The starting design is a 117-residue nanobody, modelled against a SET domain-containing protein from Nostocales. It sits with its third binding loop, CDR3, along a strand of the target, while CDR1 and CDR2 add supporting contacts. Every structure and outcome here comes from computing and comparing interfaces, and none is measured.

Target sequence: MLVFRDTETKGRGIFAQQDFAKGDLIERAAVIVIPKQQVKLITKTVLLNYYFGWHGESGAIGLGFASLFNHSYHPNAVYIKNFAKNVIDIVAHQYIREGQEITINYNGQVDDISPVWFDVEE

Starting nanobody: QWQLVESGGGLVQAGGSLRLSCTASGFDFDLYSMGWYRQTAGNEREWVAFIWSDGSTKYADSVKGRFTISRDNAKNTVYLQMNSLKPEDTAVYYCAASWTGKGSKSWGQGTPVTVSS

Here is the predicted structure of the unmutated complex.
Amino acid sequence: MLVFRDTETKGRGIFAQQDFAKGDLIERAAVIVIPKQQVKLITKTVLLNYYFGWHGESGAIGLGFASLFNHSYHPNAVYIKNFAKNVIDIVAHQYIREGQEITINYNGQVDDISPVWFDVEE
Amino acid sequence: QWQLVESGGGLVQAGGSLRLSCTASGFDFDLYSMGWYRQTAGNEREWVAFIWSDGSTKYADSVKGRFTISRDNAKNTVYLQMNSLKPEDTAVYYCAASWTGKGSKSWGQGTPVTVSS
Repeated sequence: MLVFRDTETKGRGIFAQQDFAKGDLIERAAVIVIPKQQVKLITKTVLLNYYFGWHGESGAIGLGFASLFNHSYHPNAVYIKNFAKNVIDIVAHQYIREGQEITINYNGQVDDISPVWFDVEE
Repeated sequence: QWQLVESGGGLVQAGGSLRLSCTASGFDFDLYSMGWYRQTAGNEREWVAFIWSDGSTKYADSVKGRFTISRDNAKNTVYLQMNSLKPEDTAVYYCAASWTGKGSKSWGQGTPVTVSS
């Protein structure tokens, strides 16, 4: 179970309302697929900050909490795209205690240190 | 069919310069941020420089002031101008395309750079 609430420093974030063990499925979220031809339109809107790359240079908006997790270079979770089912799975990368913020690496790999499109505050 | 092809690597003496190029084909270059990475034998690939689709840039501390990343969207090409080269800059240099939103990277095959003392 998850909750979306304000943080003291990062705006809003997603927090665990239960413990998760490494490998646990935290959320399976359906996506709205955005055709390639429309991707440039959404990148001119606030949705730039929330969308995922998808199959064939299309995009996707995750429903539920999937588009709302904050970025970390030391994440406790990972997102996994499933193009066949059009879902994103959020999976615990390590133990997560109830009350902890759940974070992902926006680059798709937990150890990817490349920059994201915004300045990251640690 | 995505392709990123690096070129411009080679052997250069310390204090010298090289200009690397990376040409993209098979995707809409404007949708991607571009970066340069490098790797020495037995080590993980390290980030060097990054250029967003709007042209803004960021550099690793180890190269700041010596390297300049740029892009030419009309030619689907990203460049890395490397000045004041040092032996520790010796590596295989990789070009990468990063999705502007959340997404994984696509990589080129790499171009080796050797800086002799």

Residues are numbered sequentially along each chain, without an antibody scheme. In CDR3, Lys102 lies against the target's Phe52 and Tyr106, hydrogen-bonds to the backbone of its Tyr50 and pairs backbone to backbone with its Gly53. Binder Gly103 pairs likewise with target Tyr106, and binder Trp99 covers a patch around target Gly53. In the other loops, Leu31, Tyr32 and Trp52 meet the target's Lys40, Glu57 and Trp117, respectively.

Is the G26K variant predicted to be a stronger binder than the starting design? No, about equivalent. Gly26 in CDR1 has no lasting contact, and the lysine only grazes the target's Lys36 and Glu57. The pose shifts, bringing CDR3 against target Leu48 and Tyr51 while binder Tyr32 stops resting on Glu57. The starting design stays.

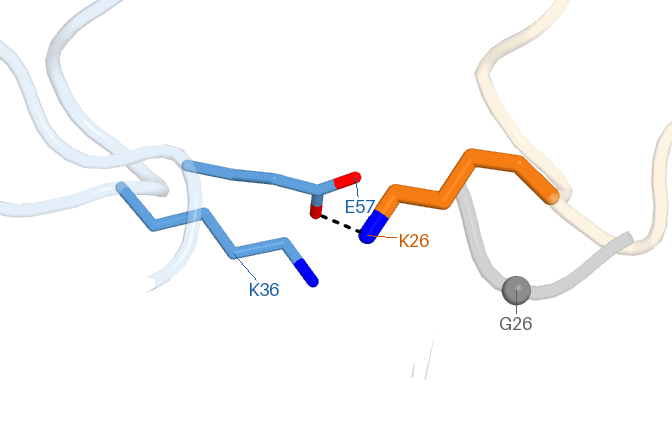
G26K near target Lys36 and Glu57, with the old binder overlaid on the new pose, the old residue gray, the new one orange and target residues blue. Only one of the repeated predictions is pictured each time, with dashes for its possible hydrogen bonds; some don't hold up in repeat predictions, and the text doesn't count them.

Does G101W weaken or strengthen the modelled association? It weakens it. Gly101 in CDR3 lightly brushes target Tyr51 and Trp117, and with tryptophan there the nanobody has no reliable placement. The loop may need glycine's small size or flexibility, and it keeps that residue.

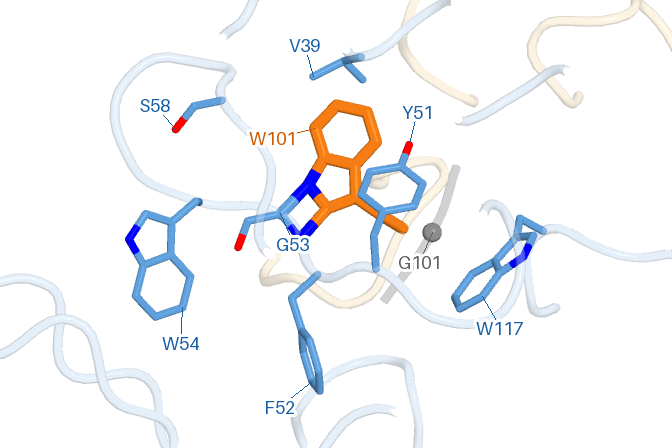
G101W, with target residues including Tyr51, Gly53 and Trp117.

What happens to predicted binding if we go with W99L? It is roughly unchanged. The CDR3 tryptophan rests on target Val39, Gly53, Glu57 and Ser58, whereas leucine only skims Tyr51, Gly53 and Ser58. Trp99 stays, though its large ring seems to contribute less than its contacts suggest.

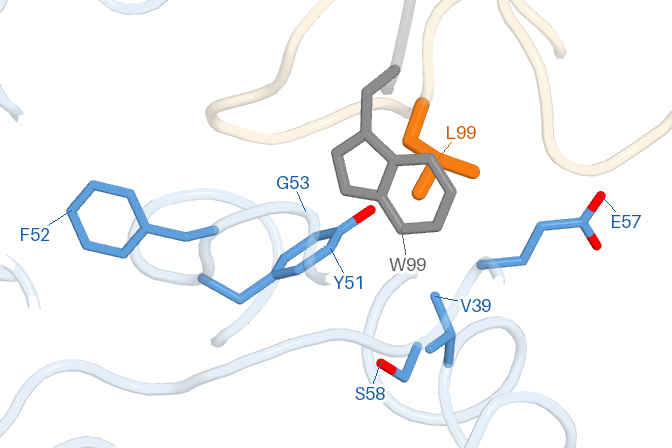
W99L, with target residues including Val39, Gly53, Glu57 and Ser58.

Is K102Y expected to bind more strongly than the best design so far? No, more weakly, and its pose is uncertain. The binder's lysine lays a slim hydrocarbon stem against target Phe52 and Tyr106 and offers an amine to the Tyr50 backbone. A rigid ring probably cannot do both jobs.

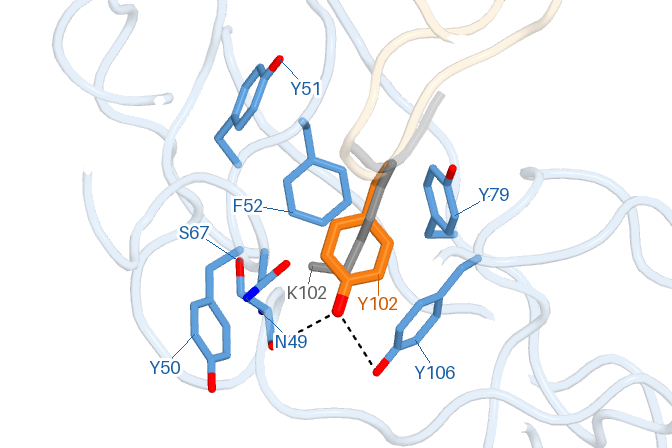
K102Y, with target residues including Tyr50, Phe52 and Tyr106.

Does Y32W/K102V loosen or tighten the predicted association? It loosens it, and no convincing pose emerges. The pair removes the CDR1 hydroxyl that bonds to target Glu57 and the CDR3 amine that reaches target Tyr50. Either loss could matter, and this step cannot separate them.

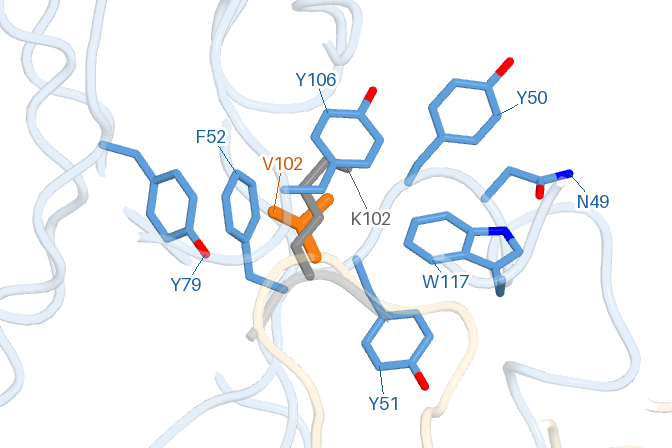
K102V from the pair, with target residues including Tyr50, Phe52 and Tyr106.

What does G103S do to computed binding? It improves it. This CDR3 position trades its backbone pairing with target Tyr106 for a backbone hydrogen bond to target Tyr79. Elsewhere, binder Thr100 and Gly101 gain hydrogen bonds to target Tyr51, and binder Lys58 settles on target Pro115. Serine is less flexible than glycine, so it may favor a loop shape that fits better. G103S is carried forward.

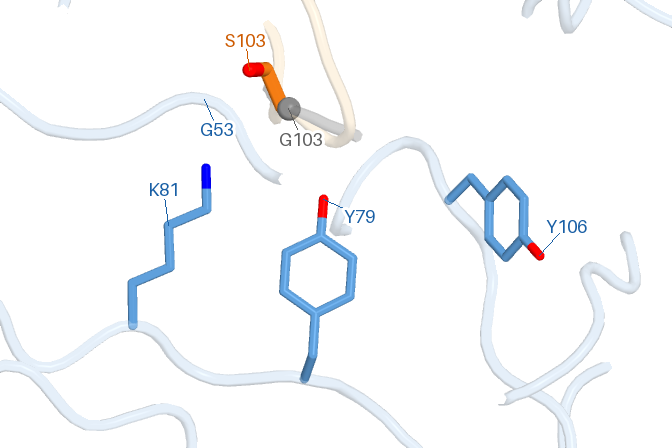
G103S, with target Gly53, Tyr79, Lys81 and Tyr106.

Does adding T100W make a stronger predicted binder? No, a far weaker one, with no dependable pose. Thr100 in CDR3 both touches and hydrogen-bonds to target Tyr51, while its backbone pairs with target Gly53. Tryptophan is probably too bulky for so close an approach.

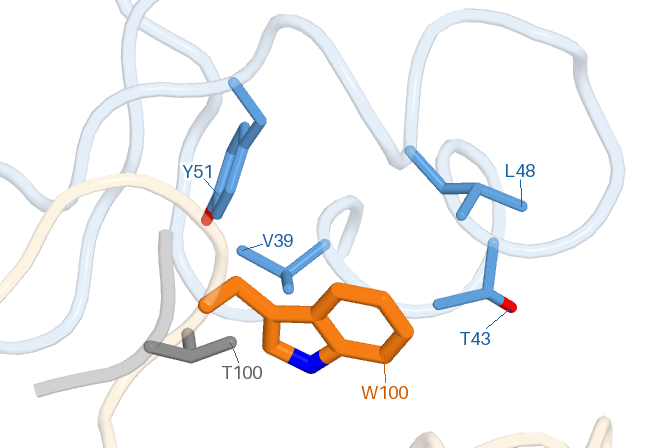
T100W, with target Val39, Thr43, Leu48 and Tyr51.

Does F50W weaken or strengthen the computed association? It weakens it. The binder's Phe50, in CDR2, sits on target Pro115, a common pairing of aromatic ring and proline. The tryptophan variant cannot be placed with confidence, perhaps because the larger ring crowds that target loop.

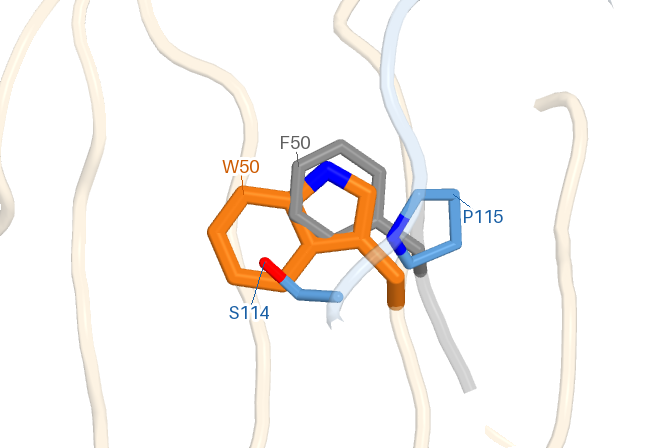
F50W beside target Ser114 and Pro115.

What happens to modelled binding with T100Q? It gets weaker. Glutamine reaches target Trp117 and bonds through its backbone to target Tyr51, but threonine's pairing with Gly53 is gone. Neighboring CDR3 residues lose hydrogen bonds too, and despite new framework packing on target Ser114, binder Glu44 ends up near the like-charged target Asp111. The longer side chain seems to unsettle the loop.

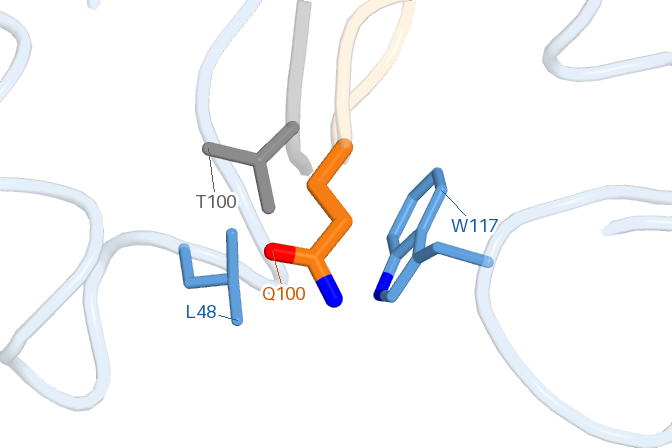
T100Q near target Leu48 and Trp117, with the old binder overlaid on the new pose.

Is W99Y/S103R predicted to outdo the best design so far? No, it comes out weaker. In CDR3, Arg103 keeps the bond to target Tyr79 and adds contacts with Tyr51, Gly53 and Tyr106. Tyr99, however, rests on target Val39 and gives up tryptophan's hold on Gly53, Glu57 and Ser58, while binder Trp52 slips off target Pro115 and Val116. The gains apparently fail to cover the losses, and neither replacement is kept.

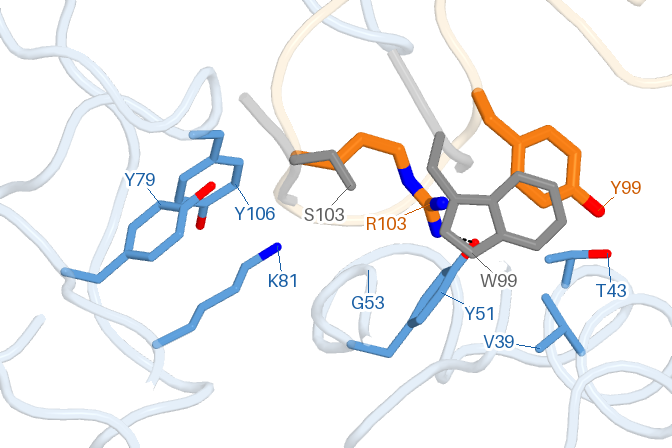
W99Y/S103R, with target residues including Val39, Tyr51, Tyr79 and Tyr106.

Does Y32H weaken or strengthen the expected association? It does neither. The CDR1 tyrosine leans on and hydrogen-bonds to target Glu57, which histidine hardly reaches. That bond may be worth little, as often happens when water can take its place. Tyr32 is retained.

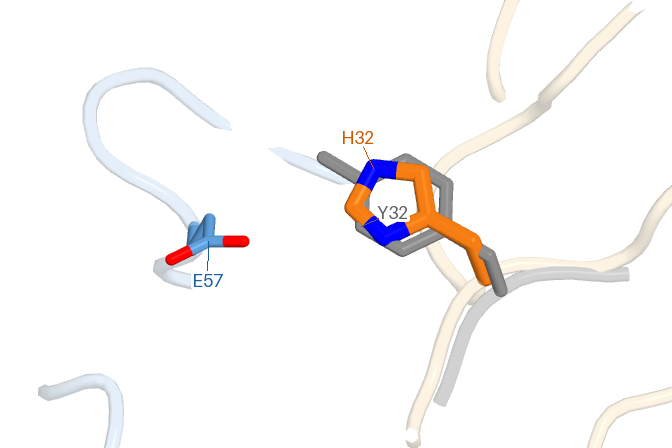
Y32H beside target Glu57.

How does predicted binding respond to G101E? It gets much weaker. The backbone of binder Gly101 now bonds to target Tyr51, and the glutamate variant finds no settled pose. As with tryptophan, adding a side chain may distort the loop, and a charge among largely hydrophobic target residues could add to the cost.

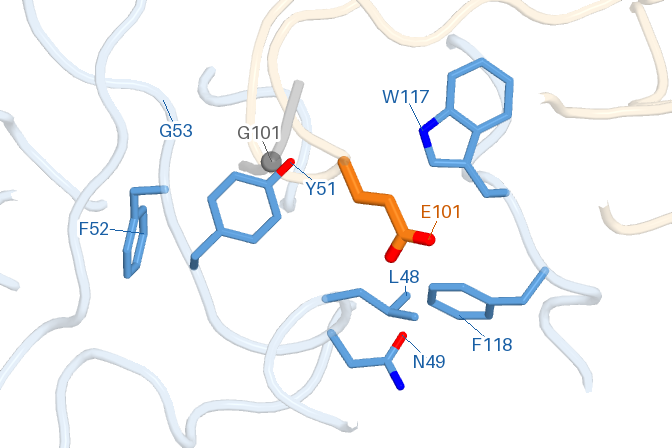
G101E, with target residues including Leu48, Tyr51, Trp117 and Phe118.

Is W99Q/T100P a stronger modelled binder than the best design so far? Yes, far stronger. Gln99 keeps tryptophan's contact with target Gly53 and its bond to the Ser58 backbone, and adds a bond to the backbone of target Trp54. An amide suits exposed backbone because it can both donate and accept hydrogen bonds. Pro100 gives up threonine's bonds to target Tyr51 and Gly53, rests on Thr43 in a target helix, and may stiffen CDR3. Farther away, binder Trp47 and Lys58 gain bonds to the backbone of target Ile113 and Val116. Neither replacement can be credited alone, and both join G103S.

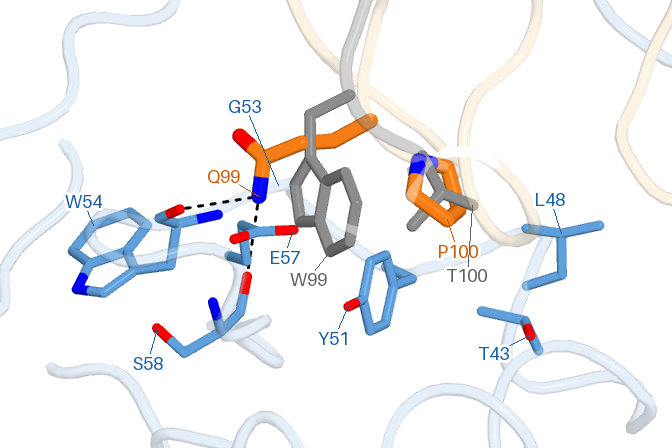
W99Q/T100P, with target residues including Thr43, Gly53, Trp54 and Ser58.

Does L31I/W52Y loosen or tighten the computed association? It loosens it. Ile31 in CDR1 touches target Lys40 just as leucine does. Tyr52 in CDR2 stays on target Val116 and Trp117 and gains a bond to the Val116 backbone, but loses Pro115. Binder Trp47 and Lys58 also lose their new bonds. The contacts point toward the smaller ring at 52, though the pair leaves that unproven.

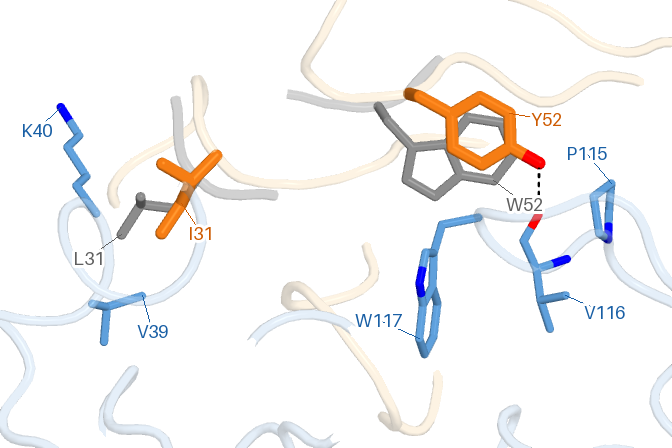
L31I/W52Y, with target Val39, Lys40, Pro115, Val116 and Trp117.

What happens to expected binding if we go with S103H/K105L? It falls sharply, and the pose becomes unreliable. The backbone of binder Ser103 bonds at this stage to target Tyr79 and Tyr106, while binder Lys105 hydrogen-bonds to target Asn107 and forms a salt bridge with Asp112. Leucine cannot supply those polar contacts, and histidine may crowd CDR3, so either could be responsible.

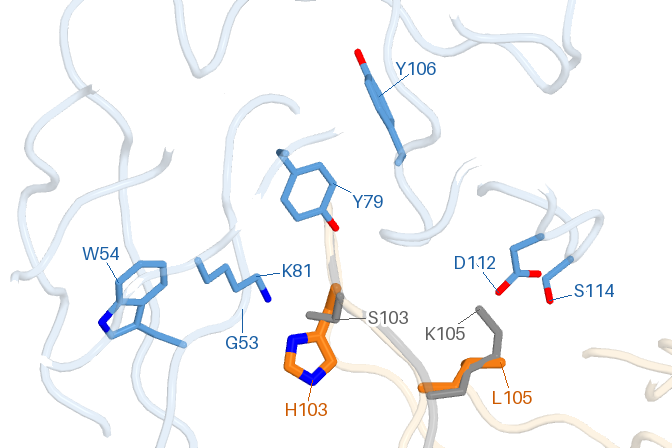
S103H/K105L, with target residues including Tyr79, Tyr106 and Asp112.

Is G101W, now next to Pro100, a stronger predicted binder? No, far weaker. Where glycine scarcely meets the target, tryptophan bonds to the Leu48 backbone and nestles among target Leu48, Asn49, Tyr106, Trp117 and Phe118. Yet binder Gln99 loses its grip on target Gly53 and Trp54, and binder Lys58 loses a salt bridge to target Asp119. A side chain that looks well packed can apparently cost more by displacing other contacts.

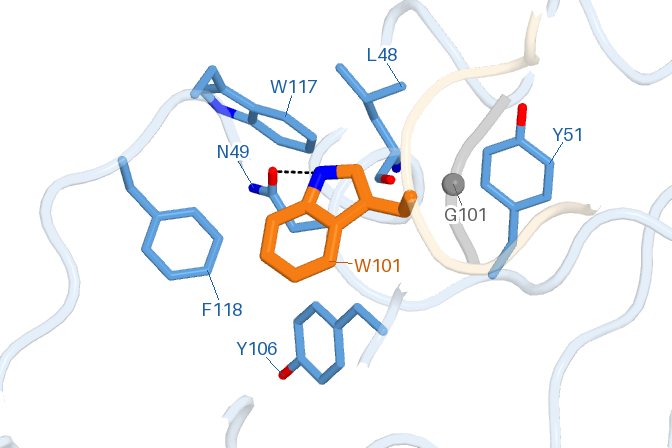
G101W, with target Leu48, Asn49, Tyr51, Tyr106, Trp117 and Phe118.

Does D28T weaken or strengthen the modelled association? It strengthens it. Asp28 in CDR1 bonds to target Glu57 through its backbone, and threonine keeps that bond while adding another from its hydroxyl. Removing a negative charge beside the glutamate probably helps as well. D28T is kept.

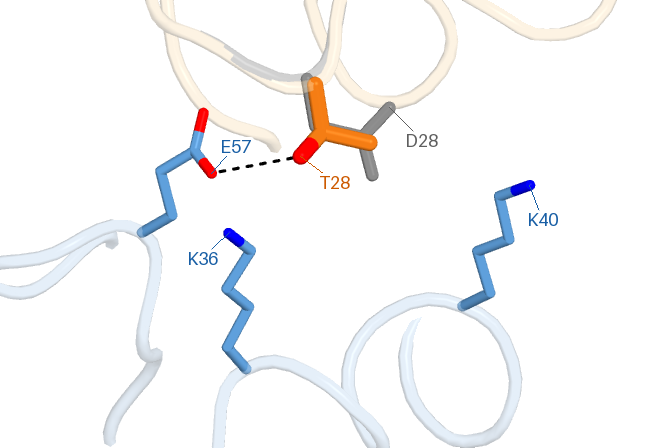
D28T, with target Lys36, Lys40 and Glu57.

The best design overall is D28T/W99Q/T100P/G103S, which has a confidently modelled interface and is predicted to bind far better than the start.

Final nanobody: QWQLVESGGGLVQAGGSLRLSCTASGFTFDLYSMGWYRQTAGNEREWVAFIWSDGSTKYADSVKGRFTISRDNAKNTVYLQMNSLKPEDTAVYYCAASQPGKSSKSWGQGTPVTVSS

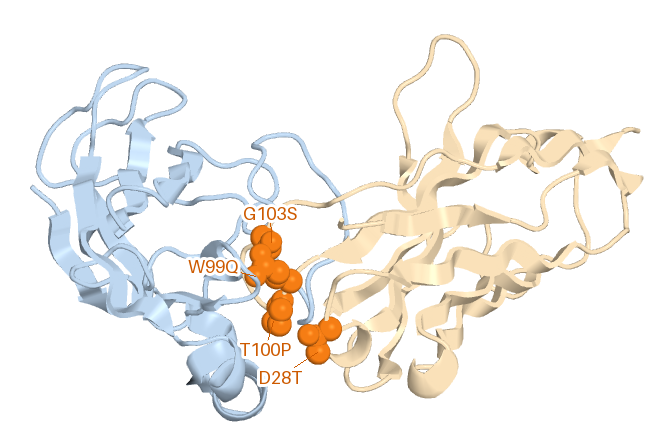
The final complex, with the target pale blue, the binder pale orange and the side chains of D28T/W99Q/T100P/G103S as orange spheres.

For this target, the predictions favor a CDR3 that hydrogen-bonds to the target's backbone around Gly53. At its center is binder Lys102, with its stem among target Phe52, Tyr79, Ile104 and Tyr106 and its amine at the backbone of Asn49 and Tyr50. Around it, the preferred binder residues are glutamine and proline together at 99 and 100, glycine at 101 and serine at 103, with Lys105 facing target Asp112.

On one flank, the binder's aromatic Trp47, Phe50 and Trp52 cover the target loop from Ile113 to Trp117, and its Lys58 pairs with target Asp119. On the other, a neutral hydrogen-bond donor at binder position 28 suits target Glu57, while 26 and 32 tolerate the single replacements tried. The predictions argue against replacing the binder's Lys102 or Gly101, putting long or bulky side chains at 100, or enlarging Phe50. Paired replacements also cast doubt on large residues at 103, a smaller ring at 52 and a nonpolar residue at 105. Above all, they discourage adding contacts in one place at the expense of the hydrogen bonds that seat CDR3.